The target was a cupin domain protein from Bacteroidales: MIHKNLSDIIPQLTSHGCGEKRVLMNKDDTDTDMTQVAVTQLKAGECVEEHAHNTMEEIFFVLEGQLKMTIDGHETACTENDFIHIKARTRHGLKAMSDIRLMTMGCAVKKNAEK

The starting binder was an antibody Fv: VH: EVQLQESGPSLVKPSQTLSLTCSVTGDLDEDFYLSWIRKFPGNKLEYMGYITYDGGAEYHPSLKSRISITRDTSKNQYYLQLNSVTTEDTATYYCASFAKMVWGAGTTVTVSS VL: DIVLTQSPATLSVTPGDSVSLSCRASQSISSYLHWYQQKSHESPRLLIKYASTLESGIPSRFSGSGSGTDFTLSINSVETEDFGMYFCQQSSNFPLTFGGGTKLEIK

Predicted structure:
Amino acid sequence: MIHKNLSDIIPQLTSHGCGEKRVLMNKDDTDTDMTQVAVTQLKAGECVEEHAHNTMEEIFFVLEGQLKMTIDGHETACTENDFIHIKARTRHGLKAMSDIRLMTMGCAVKKNAEK
Amino acid sequence: EVQLQESGPSLVKPSQTLSLTCSVTGDLDEDFYLSWIRKFPGNKLEYMGYITYDGGAEYHPSLKSRISITRDTSKNQYYLQLNSVTTEDTATYYCASFAKMVWGAGTTVTVSS
Amino acid sequence: DIVLTQSPATLSVTPGDSVSLSCRASQSISSYLHWYQQKSHESPRLLIKYASTLESGIPSRFSGSGSGTDFTLSINSVETEDFGMYFCQQSSNFPLTFGGGTKLEIK
């Protein structure tokens, strides 16, 4: 069983380098195909460049603030309490329109697909 | 306990393509993105770009027209190609993972006639 | 690109001295500023992340402060192993950028 308070978690560098991330759970903490559960923070005006994951789906839940998501080139305004599911191989990025906090979750695609 | 080691030529002629390999050992996960950074004479560091765990790559805008970062998952190797080099590309090249806070030892490449 | 300007370029001190190194950003980067140490023939080593958070395993004589555009790395009672290059690096905006470095050398 994992029980953590976000305020006790030391922020980590993100893989792509921008913003900050507090990791609640990694893939080694679970027997499922979940890869990570984390909370990401960005300041107004900051962004995560468009990227895609070939073997992982992502879920975002907006905890605070407003952002603009770009999904396969289409922009969508998102706000607090919005849920966003991104399938594998879907290009996506975001821009913080205010200070934001997001819950982020990853789940590996189970299929035995070739890369 | 991820370890990184760069390899490749120490001398490349102007206008040629610089090709480097980063060999990776240890267990990798979704947090493993492989970045390339170079240090010029005079100690200036430049971030070049990264490749994701899933194989997508993103590049510094000033290099985008001549850089390629790729990988071979069967060999656990990552590659940097920099086309049309000039003497200004002389540097020590590092591969690194920011999520794992690990850097390779670096490899020095001189671009000279 | 966000420019990071480090000063001084060289700082000559005697072991036991306390020192401060400066990093200034060309625009606000909030607290997304990290400090690295690099000794000769070694790769960079993270000391401080997010302006003030000490990385695990780094001696407590290292500390960081600042936000926005002005940042400081402080070393209380410099030890002989502390001599080398120090770089700041921002993670507010892609591309990631580094400062020009400060060389800490023995007087």

The site centred on a target loop running from Ile10 to Gly19, with nearby residues such as Glu20, Lys43, Glu46 and Glu49 forming a charged rim. The heavy chain met Ser15 and His16, while the light chain covered Pro11 to Leu13 and Gly17 to Glu20.

Binder residues carry the prefix H: or L: for the heavy or light chain, and target residues carry none. Numbering is sequential along each chain and follows no antibody scheme. Every structure and binding outcome here came from a prediction, and none was measured.

## Step 1: H:Ala57

With the starting design as the current lead, threonine in place of H:Ala57 left predicted binding about the same. This CDR-H2 alanine had no stable contact with the target, and threonine only grazed Glu49, apparently too little to matter. The mutation was not kept.

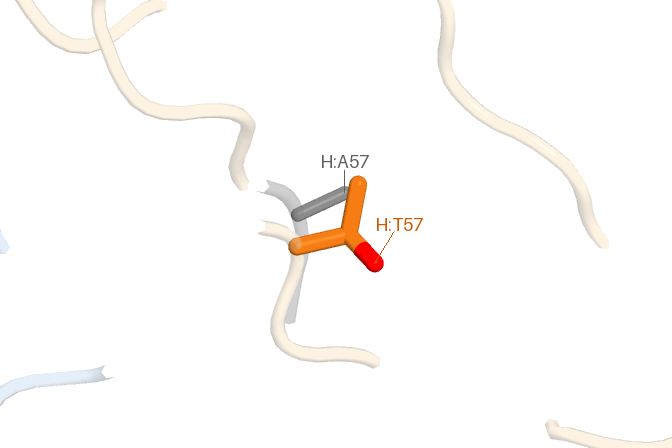
Threonine (orange) in place of H:Ala57 (gray), with no target residue, blue in other close-ups, near enough to be drawn. These views use one predicted model apiece and draw its polar contacts as dashes; a bond that most other predictions lack is treated as absent in the text.

## Step 2: H:Glu30, H:Tyr33 and H:Asp54

Histidine in place of H:Glu30, leucine in place of H:Tyr33 and serine in place of H:Asp54 were together strongly disfavored by the calculation, and were dropped. In CDR-H1, the glutamate had rested against Met56 and the tyrosine against Ser15 and His16, while the CDR-H2 aspartate had no regular partner. The variant could not be placed reliably. Losing the ring against the loop was a plausible cause, though it was never tested alone.

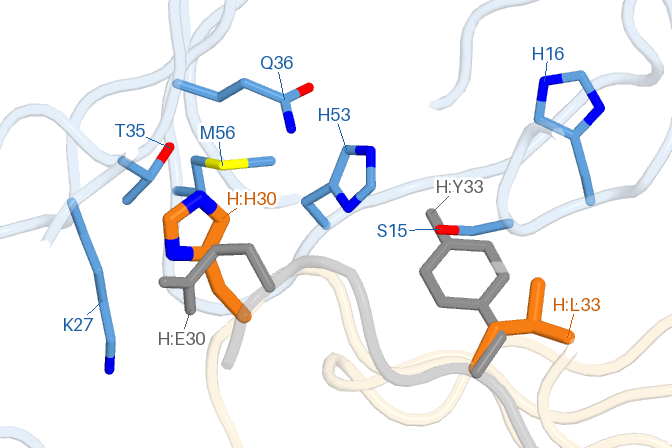
Histidine in place of H:Glu30 and leucine in place of H:Tyr33, overlaid on the earlier pose near Ser15, His16, His53 and Met56.

## Step 3: H:Phe98

Methionine in place of H:Phe98 was predicted to weaken binding greatly, so phenylalanine stayed. This CDR-H3 ring had only brushed Leu13 and Thr14, yet the variant had no dependable pose. Such light contacts did not explain so large a loss.

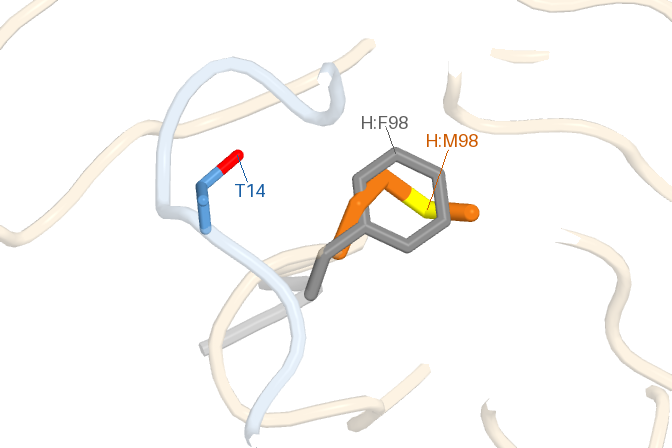
Methionine in place of H:Phe98, overlaid on the earlier pose beside Thr14.

## Step 4: L:Leu33

The predicted effect of valine in place of L:Leu33 was neutral. Neither side chain engaged the target from this CDR-L1 position. Elsewhere L:Asn93 settled against Glu46, without evident benefit, and the current lead stood.

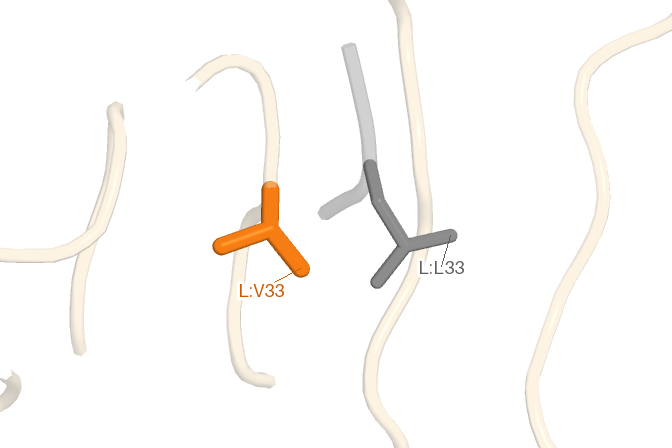
Valine in place of L:Leu33, with no target residue close enough to show.

## Step 5: L:Ser91

Phenylalanine in place of L:Ser91 had a large negative predicted effect and was discarded. This CDR-L3 serine had made a backbone-to-backbone hydrogen bond with Gly19. No trustworthy pose emerged for the variant, but two backbones that close probably left little room for a ring.

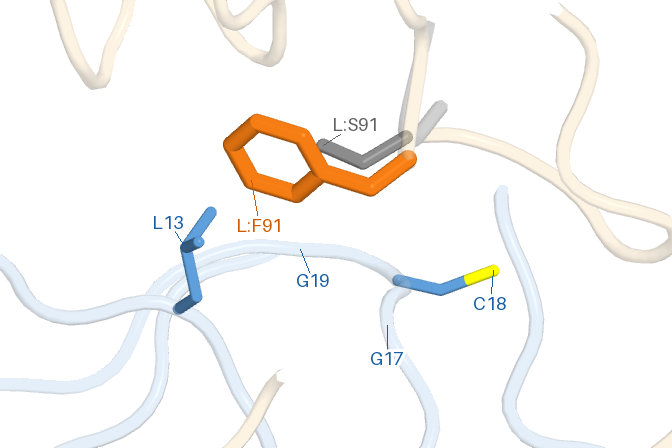
Phenylalanine in place of L:Ser91, overlaid on the earlier pose near Leu13, Gly17, Cys18 and Gly19.

## Step 6: L:Tyr32

The calculation strongly disfavored lysine in place of L:Tyr32, and the tyrosine remained. From CDR-L1, its ring had lain across Gly19, Glu20 and Lys43, whereas the variant's placement was uncertain. Glycine exposes backbone that a flat ring can cover. A flexible lysine probably covered it poorly, while also bringing positive charge near Lys43.

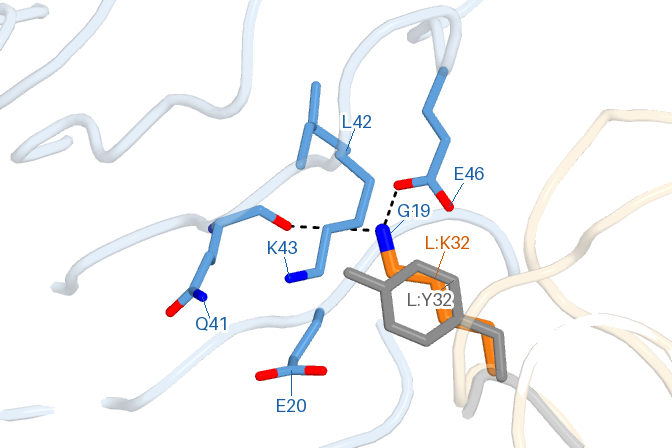
Lysine in place of L:Tyr32, near Gly19, Glu20, Lys43 and Glu46.

## Step 7: H:Phe98

Tryptophan in place of H:Phe98 was predicted to strengthen binding, and this variant became the current lead. Where phenylalanine had skimmed Leu13 and Thr14, the larger indole pressed against Leu13 and Gly17, suggesting a better-filled space beside the loop. In addition, L:Tyr50 gained a hydrogen bond to the Leu13 backbone, and L:Asn93 came against Glu46.

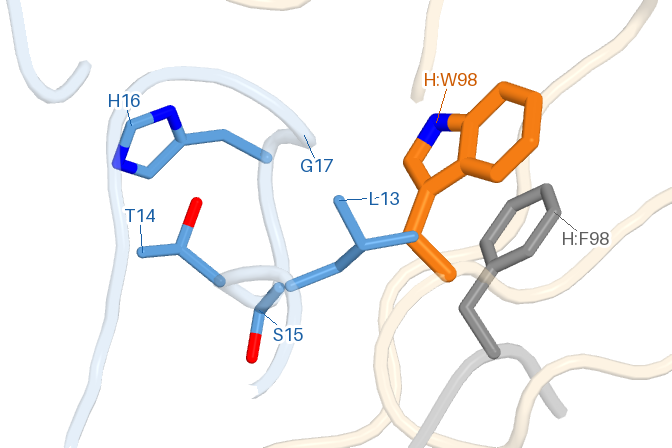
Tryptophan in place of H:Phe98, beside the target stretch from Leu13 to Gly17.

## Step 8: L:Tyr32

With proline in place of L:Tyr32, predicted binding was much weaker, and the mutation was rejected. The tyrosine had still covered Gly19, Glu20 and Lys43, and the variant gave no reliable complex. As with lysine, the missing aromatic face was a likely cause, and proline may also have distorted CDR-L1.

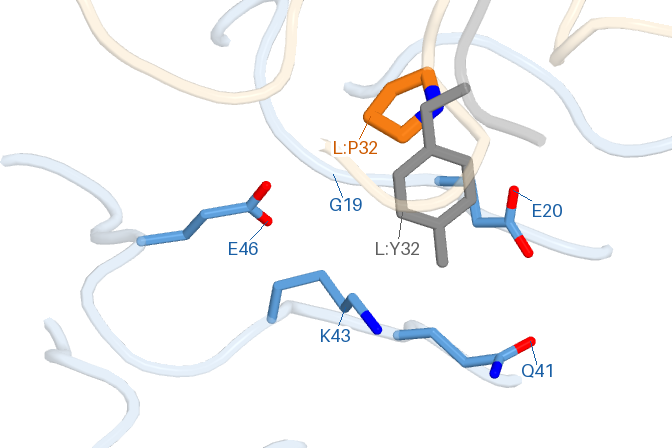
Proline in place of L:Tyr32, near Gly19, Glu20 and Lys43.

## Step 9: L:Phe94

The calculation was indifferent to lysine in place of L:Phe94. This CDR-L3 position kept its backbone hydrogen bond to Glu46, and lysine added packing against Cys18 and Glu46 and a hydrogen bond to the Cys47 backbone. The cost of restraining a flexible, well-hydrated side chain may have offset those additions. The current lead was unchanged.

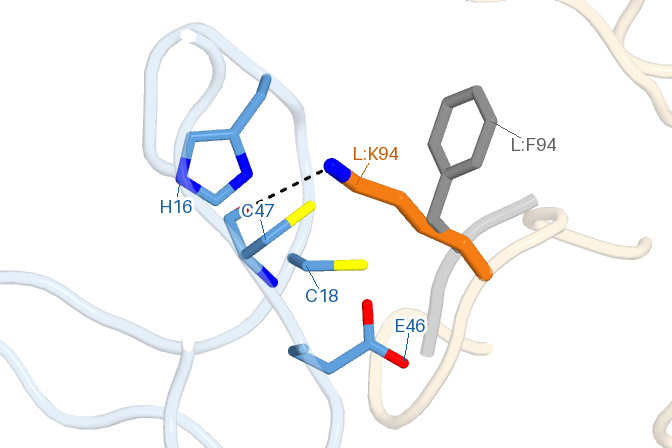
Lysine in place of L:Phe94, with His16, Cys18, Glu46 and Cys47.

## Step 10: L:Tyr32, L:Ser92 and L:Leu96

Lysine in place of L:Tyr32, phenylalanine in place of L:Ser92 and glutamine in place of L:Leu96 had a strongly negative predicted effect, and none was kept. The tyrosine had covered its usual patch. In CDR-L3, the serine had lightly touched Cys18, Lys43 and Glu46, and the leucine had rested on Gly17. The new contacts could not be established, but step 6 suggested that the lysine alone could account for the loss.

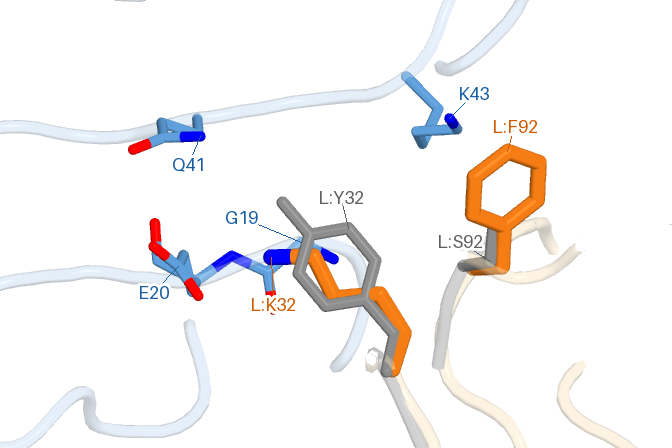
Lysine in place of L:Tyr32 and phenylalanine in place of L:Ser92, overlaid on the earlier pose near Gly19, Glu20, Gln41 and Lys43.

## Step 11: H:Ala57

Methionine in place of H:Ala57 made no appreciable difference to predicted binding and was set aside. Alanine by now grazed Glu49, and the longer methionine did no more. As with threonine, the position appeared peripheral.

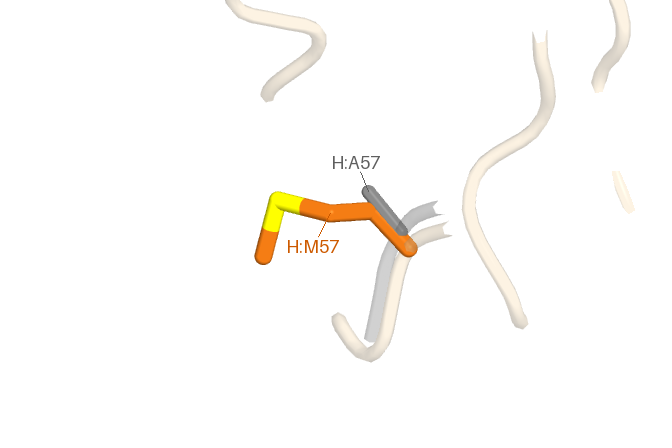
Methionine in place of H:Ala57, with no target residue within drawing range.

## Step 12: L:Tyr32, L:Tyr50 and L:Thr53

Phenylalanine in place of L:Tyr32, with isoleucine in place of both L:Tyr50 and L:Thr53, was predicted to weaken binding sharply, so the current lead stayed. L:Phe32 preserved the tyrosine's packing, and L:Ile53 traded a faint touch on Ile10 for contact with Pro11. Also in CDR-L2, L:Ile50 still met Pro11 and Glu20, but lost the packing on Gln12 and Leu13 and the hydrogen bonds to the loop's backbone. Elsewhere, L:Ser30 lost its hydrogen bond to Lys43, and L:Asn93 let go of Glu46. The loss of L:Tyr50 was the likeliest cause, although it was not isolated.

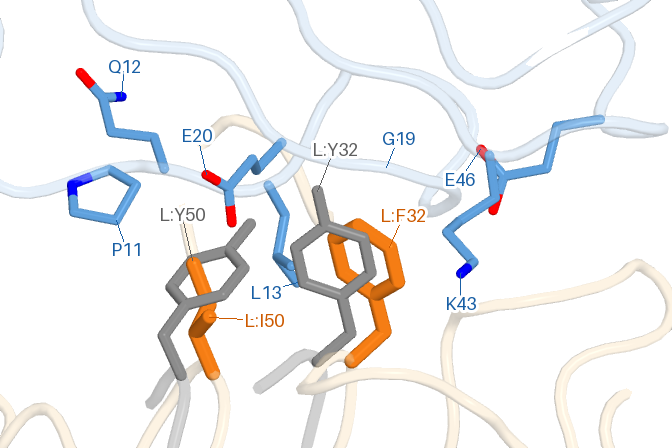
Isoleucine in place of L:Tyr50 and phenylalanine in place of L:Tyr32, near Pro11, Gln12, Leu13, Gly19, Glu20 and Lys43.

## Step 13: L:Tyr50, L:Ser91 and L:Phe94

Phenylalanine in place of L:Tyr50, glycine in place of L:Ser91 and lysine in place of L:Phe94 were favored by the calculation, and all entered the current lead. L:Phe50 gave up the hydrogen bonds but still covered Pro11, Gln12, Leu13 and Glu20, suggesting that the ring mattered more than the hydroxyl. L:Gly91 kept the backbone bond to Gly19, and L:Lys94 repeated its step 9 contacts while also reaching His16.

Elsewhere, H:Trp98 gained contact with His16 and L:Lys49 with Leu13, while H:Glu30 lost a hydrogen bond to the Thr55 backbone and L:Asn93 its packing on Glu46. Lysine alone had been neutral, so the gain presumably involved the other mutations or the combination.

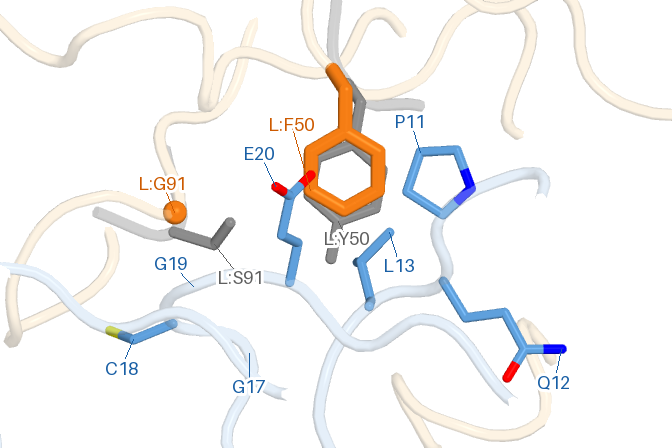
Phenylalanine in place of L:Tyr50 and glycine in place of L:Ser91, beside Pro11 to Leu13 and Gly17 to Glu20.

## Step 14: H:Lys100

Glutamine in place of H:Lys100 was neither favored nor disfavored by the calculation, and was not adopted. Neither residue held a lasting target contact from this CDR-H3 position. H:Trp98 picked up Ser15, while H:Asp31 lost its salt bridge to Lys21, with no clear net effect.

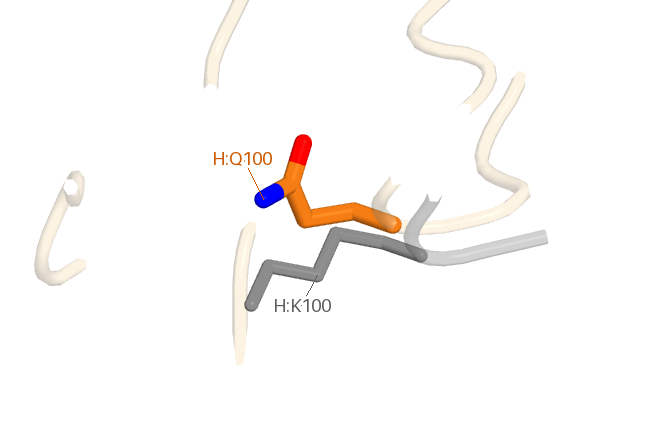
Glutamine in place of H:Lys100, with no target residue near enough to appear.

## Step 15: H:Glu58, H:Trp98 and L:Tyr32

For tyrosine in place of H:Glu58, leucine in place of H:Trp98 and phenylalanine in place of L:Tyr32, the predicted effect was positive, and all were carried forward. The CDR-H2 glutamate had sat close to the like-charged Glu49, which the neutral tyrosine merely brushed. L:Phe32 kept the packing on Gly19, Glu20 and Lys43. L:Asn93 gained a hydrogen bond to the Ala44 backbone, and L:Lys94 a salt bridge to Glu46.

Packing on the loop actually thinned. H:Leu98 only skimmed Leu13, Thr14 and Gly17, H:Met101 and L:Lys49 came off Leu13, and L:Lys94 came off His16. Relief of charge repulsion and the new polar contacts may have outweighed this, but no single mutation could be credited.

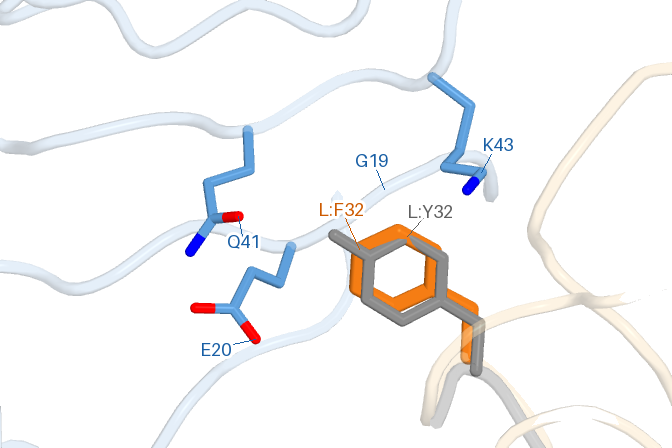
Phenylalanine in place of L:Tyr32, with Gly19, Glu20, Gln41 and Lys43.

## Step 16: H:Glu30, H:Leu98 and L:Phe50

Aspartate in place of H:Glu30, phenylalanine in place of H:Leu98 and tyrosine in place of L:Phe50 were predicted to weaken binding, and were not retained. H:Asp30 lay against His53, as the glutamate had. H:Phe98 packed against Leu13 and Gly17, L:Tyr50 restored hydrogen bonds to the Gln12 and Gly19 backbones, and L:Lys49 regained Leu13. These richer contacts did not explain the decline.

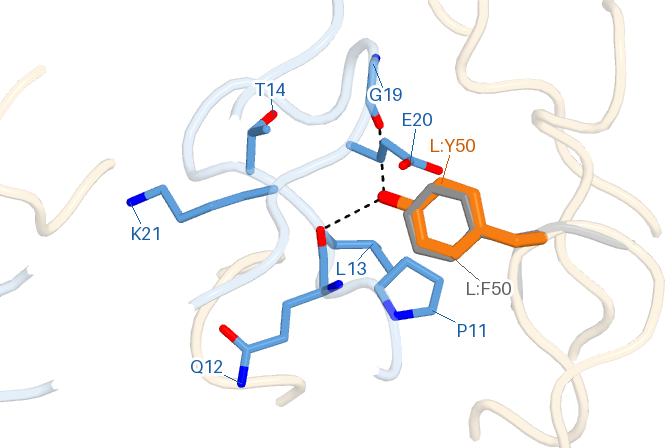
Tyrosine in place of L:Phe50, beside Pro11 to Thr14 and Gly19 to Lys21.

## Step 17: H:Gly56, L:Thr53 and L:Gly91

Threonine in place of H:Gly56, lysine in place of L:Thr53 and serine in place of L:Gly91 were disfavored by the calculation, leaving the current lead intact. Where the CDR-H2 glycine had no consistent contact, threonine met Glu49 and hydrogen-bonded to Arg91 and the Glu50 backbone. L:Lys53 sat more firmly on Pro11, and L:Ser91 kept the bond to Gly19. However, L:Asn93 lost its bond to Ala44 and L:Lys94 its salt bridge to Glu46. A disturbance of CDR-L3 may thus have cost more than the new contacts supplied.

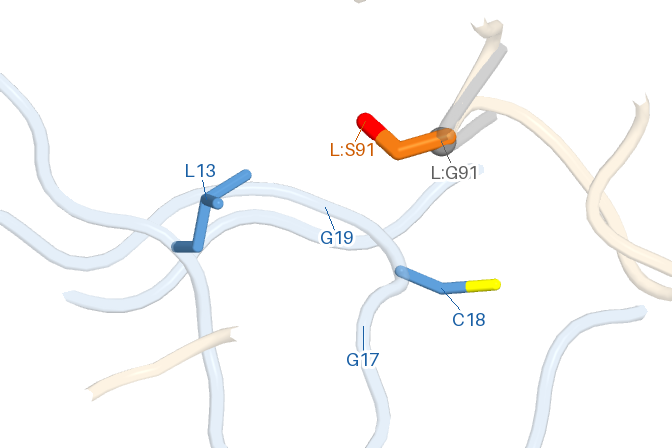
Serine in place of L:Gly91, near Leu13, Gly17, Cys18 and Gly19.

## The resulting design

The best design overall came from step 15, and it was predicted to bind far better than the start: VH: EVQLQESGPSLVKPSQTLSLTCSVTGDLDEDFYLSWIRKFPGNKLEYMGYITYDGGAYYHPSLKSRISITRDTSKNQYYLQLNSVTTEDTATYYCASLAKMVWGAGTTVTVSS VL: DIVLTQSPATLSVTPGDSVSLSCRASQSISSFLHWYQQKSHESPRLLIKFASTLESGIPSRFSGSGSGTDFTLSINSVETEDFGMYFCQQGSNKPLTFGGGTKLEIK

It differed from the start at H:Tyr58, H:Leu98, L:Phe32, L:Phe50, L:Gly91 and L:Lys94, and its interface was modelled with confidence.

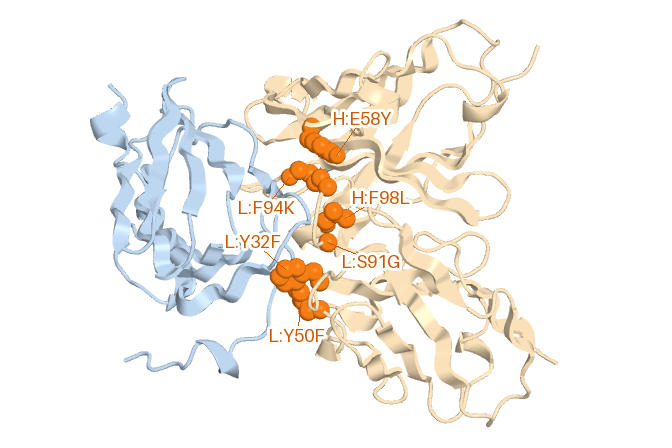
The whole final complex, with the target pale blue, the binder pale orange and the side chains that differ from the start as orange spheres.

## What the predictions favored

Above all, the predictions favored aromatic rings along the target loop: L:32 over Gly19, Glu20 and Lys43, and L:50 over Pro11 to Leu13. Phenylalanine served at both. H:Tyr33 and H:Tyr50 covered His16, and L:Leu96 rested on Gly17, though none of these was tested alone. At L:91, where backbone met backbone, a small residue was favored.

H:98 followed no simple size rule. Tryptophan improved on phenylalanine and methionine fared far worse, while leucine was seen only within a favored combination. At the acidic rim, the best design put a neutral H:58 beside Glu49 and a lysine at L:94 beside Glu46, both adopted only alongside other mutations.

The predictions argued against lysine or proline at L:32, bulk at L:91 and, less certainly, loss of the ring at L:50 or H:33. Mutations at H:57, H:100 and L:33 changed little. Added contacts were no guarantee of stronger predicted binding, and the favored designs all kept their light-chain rings on the loop and their backbone bond to Gly19.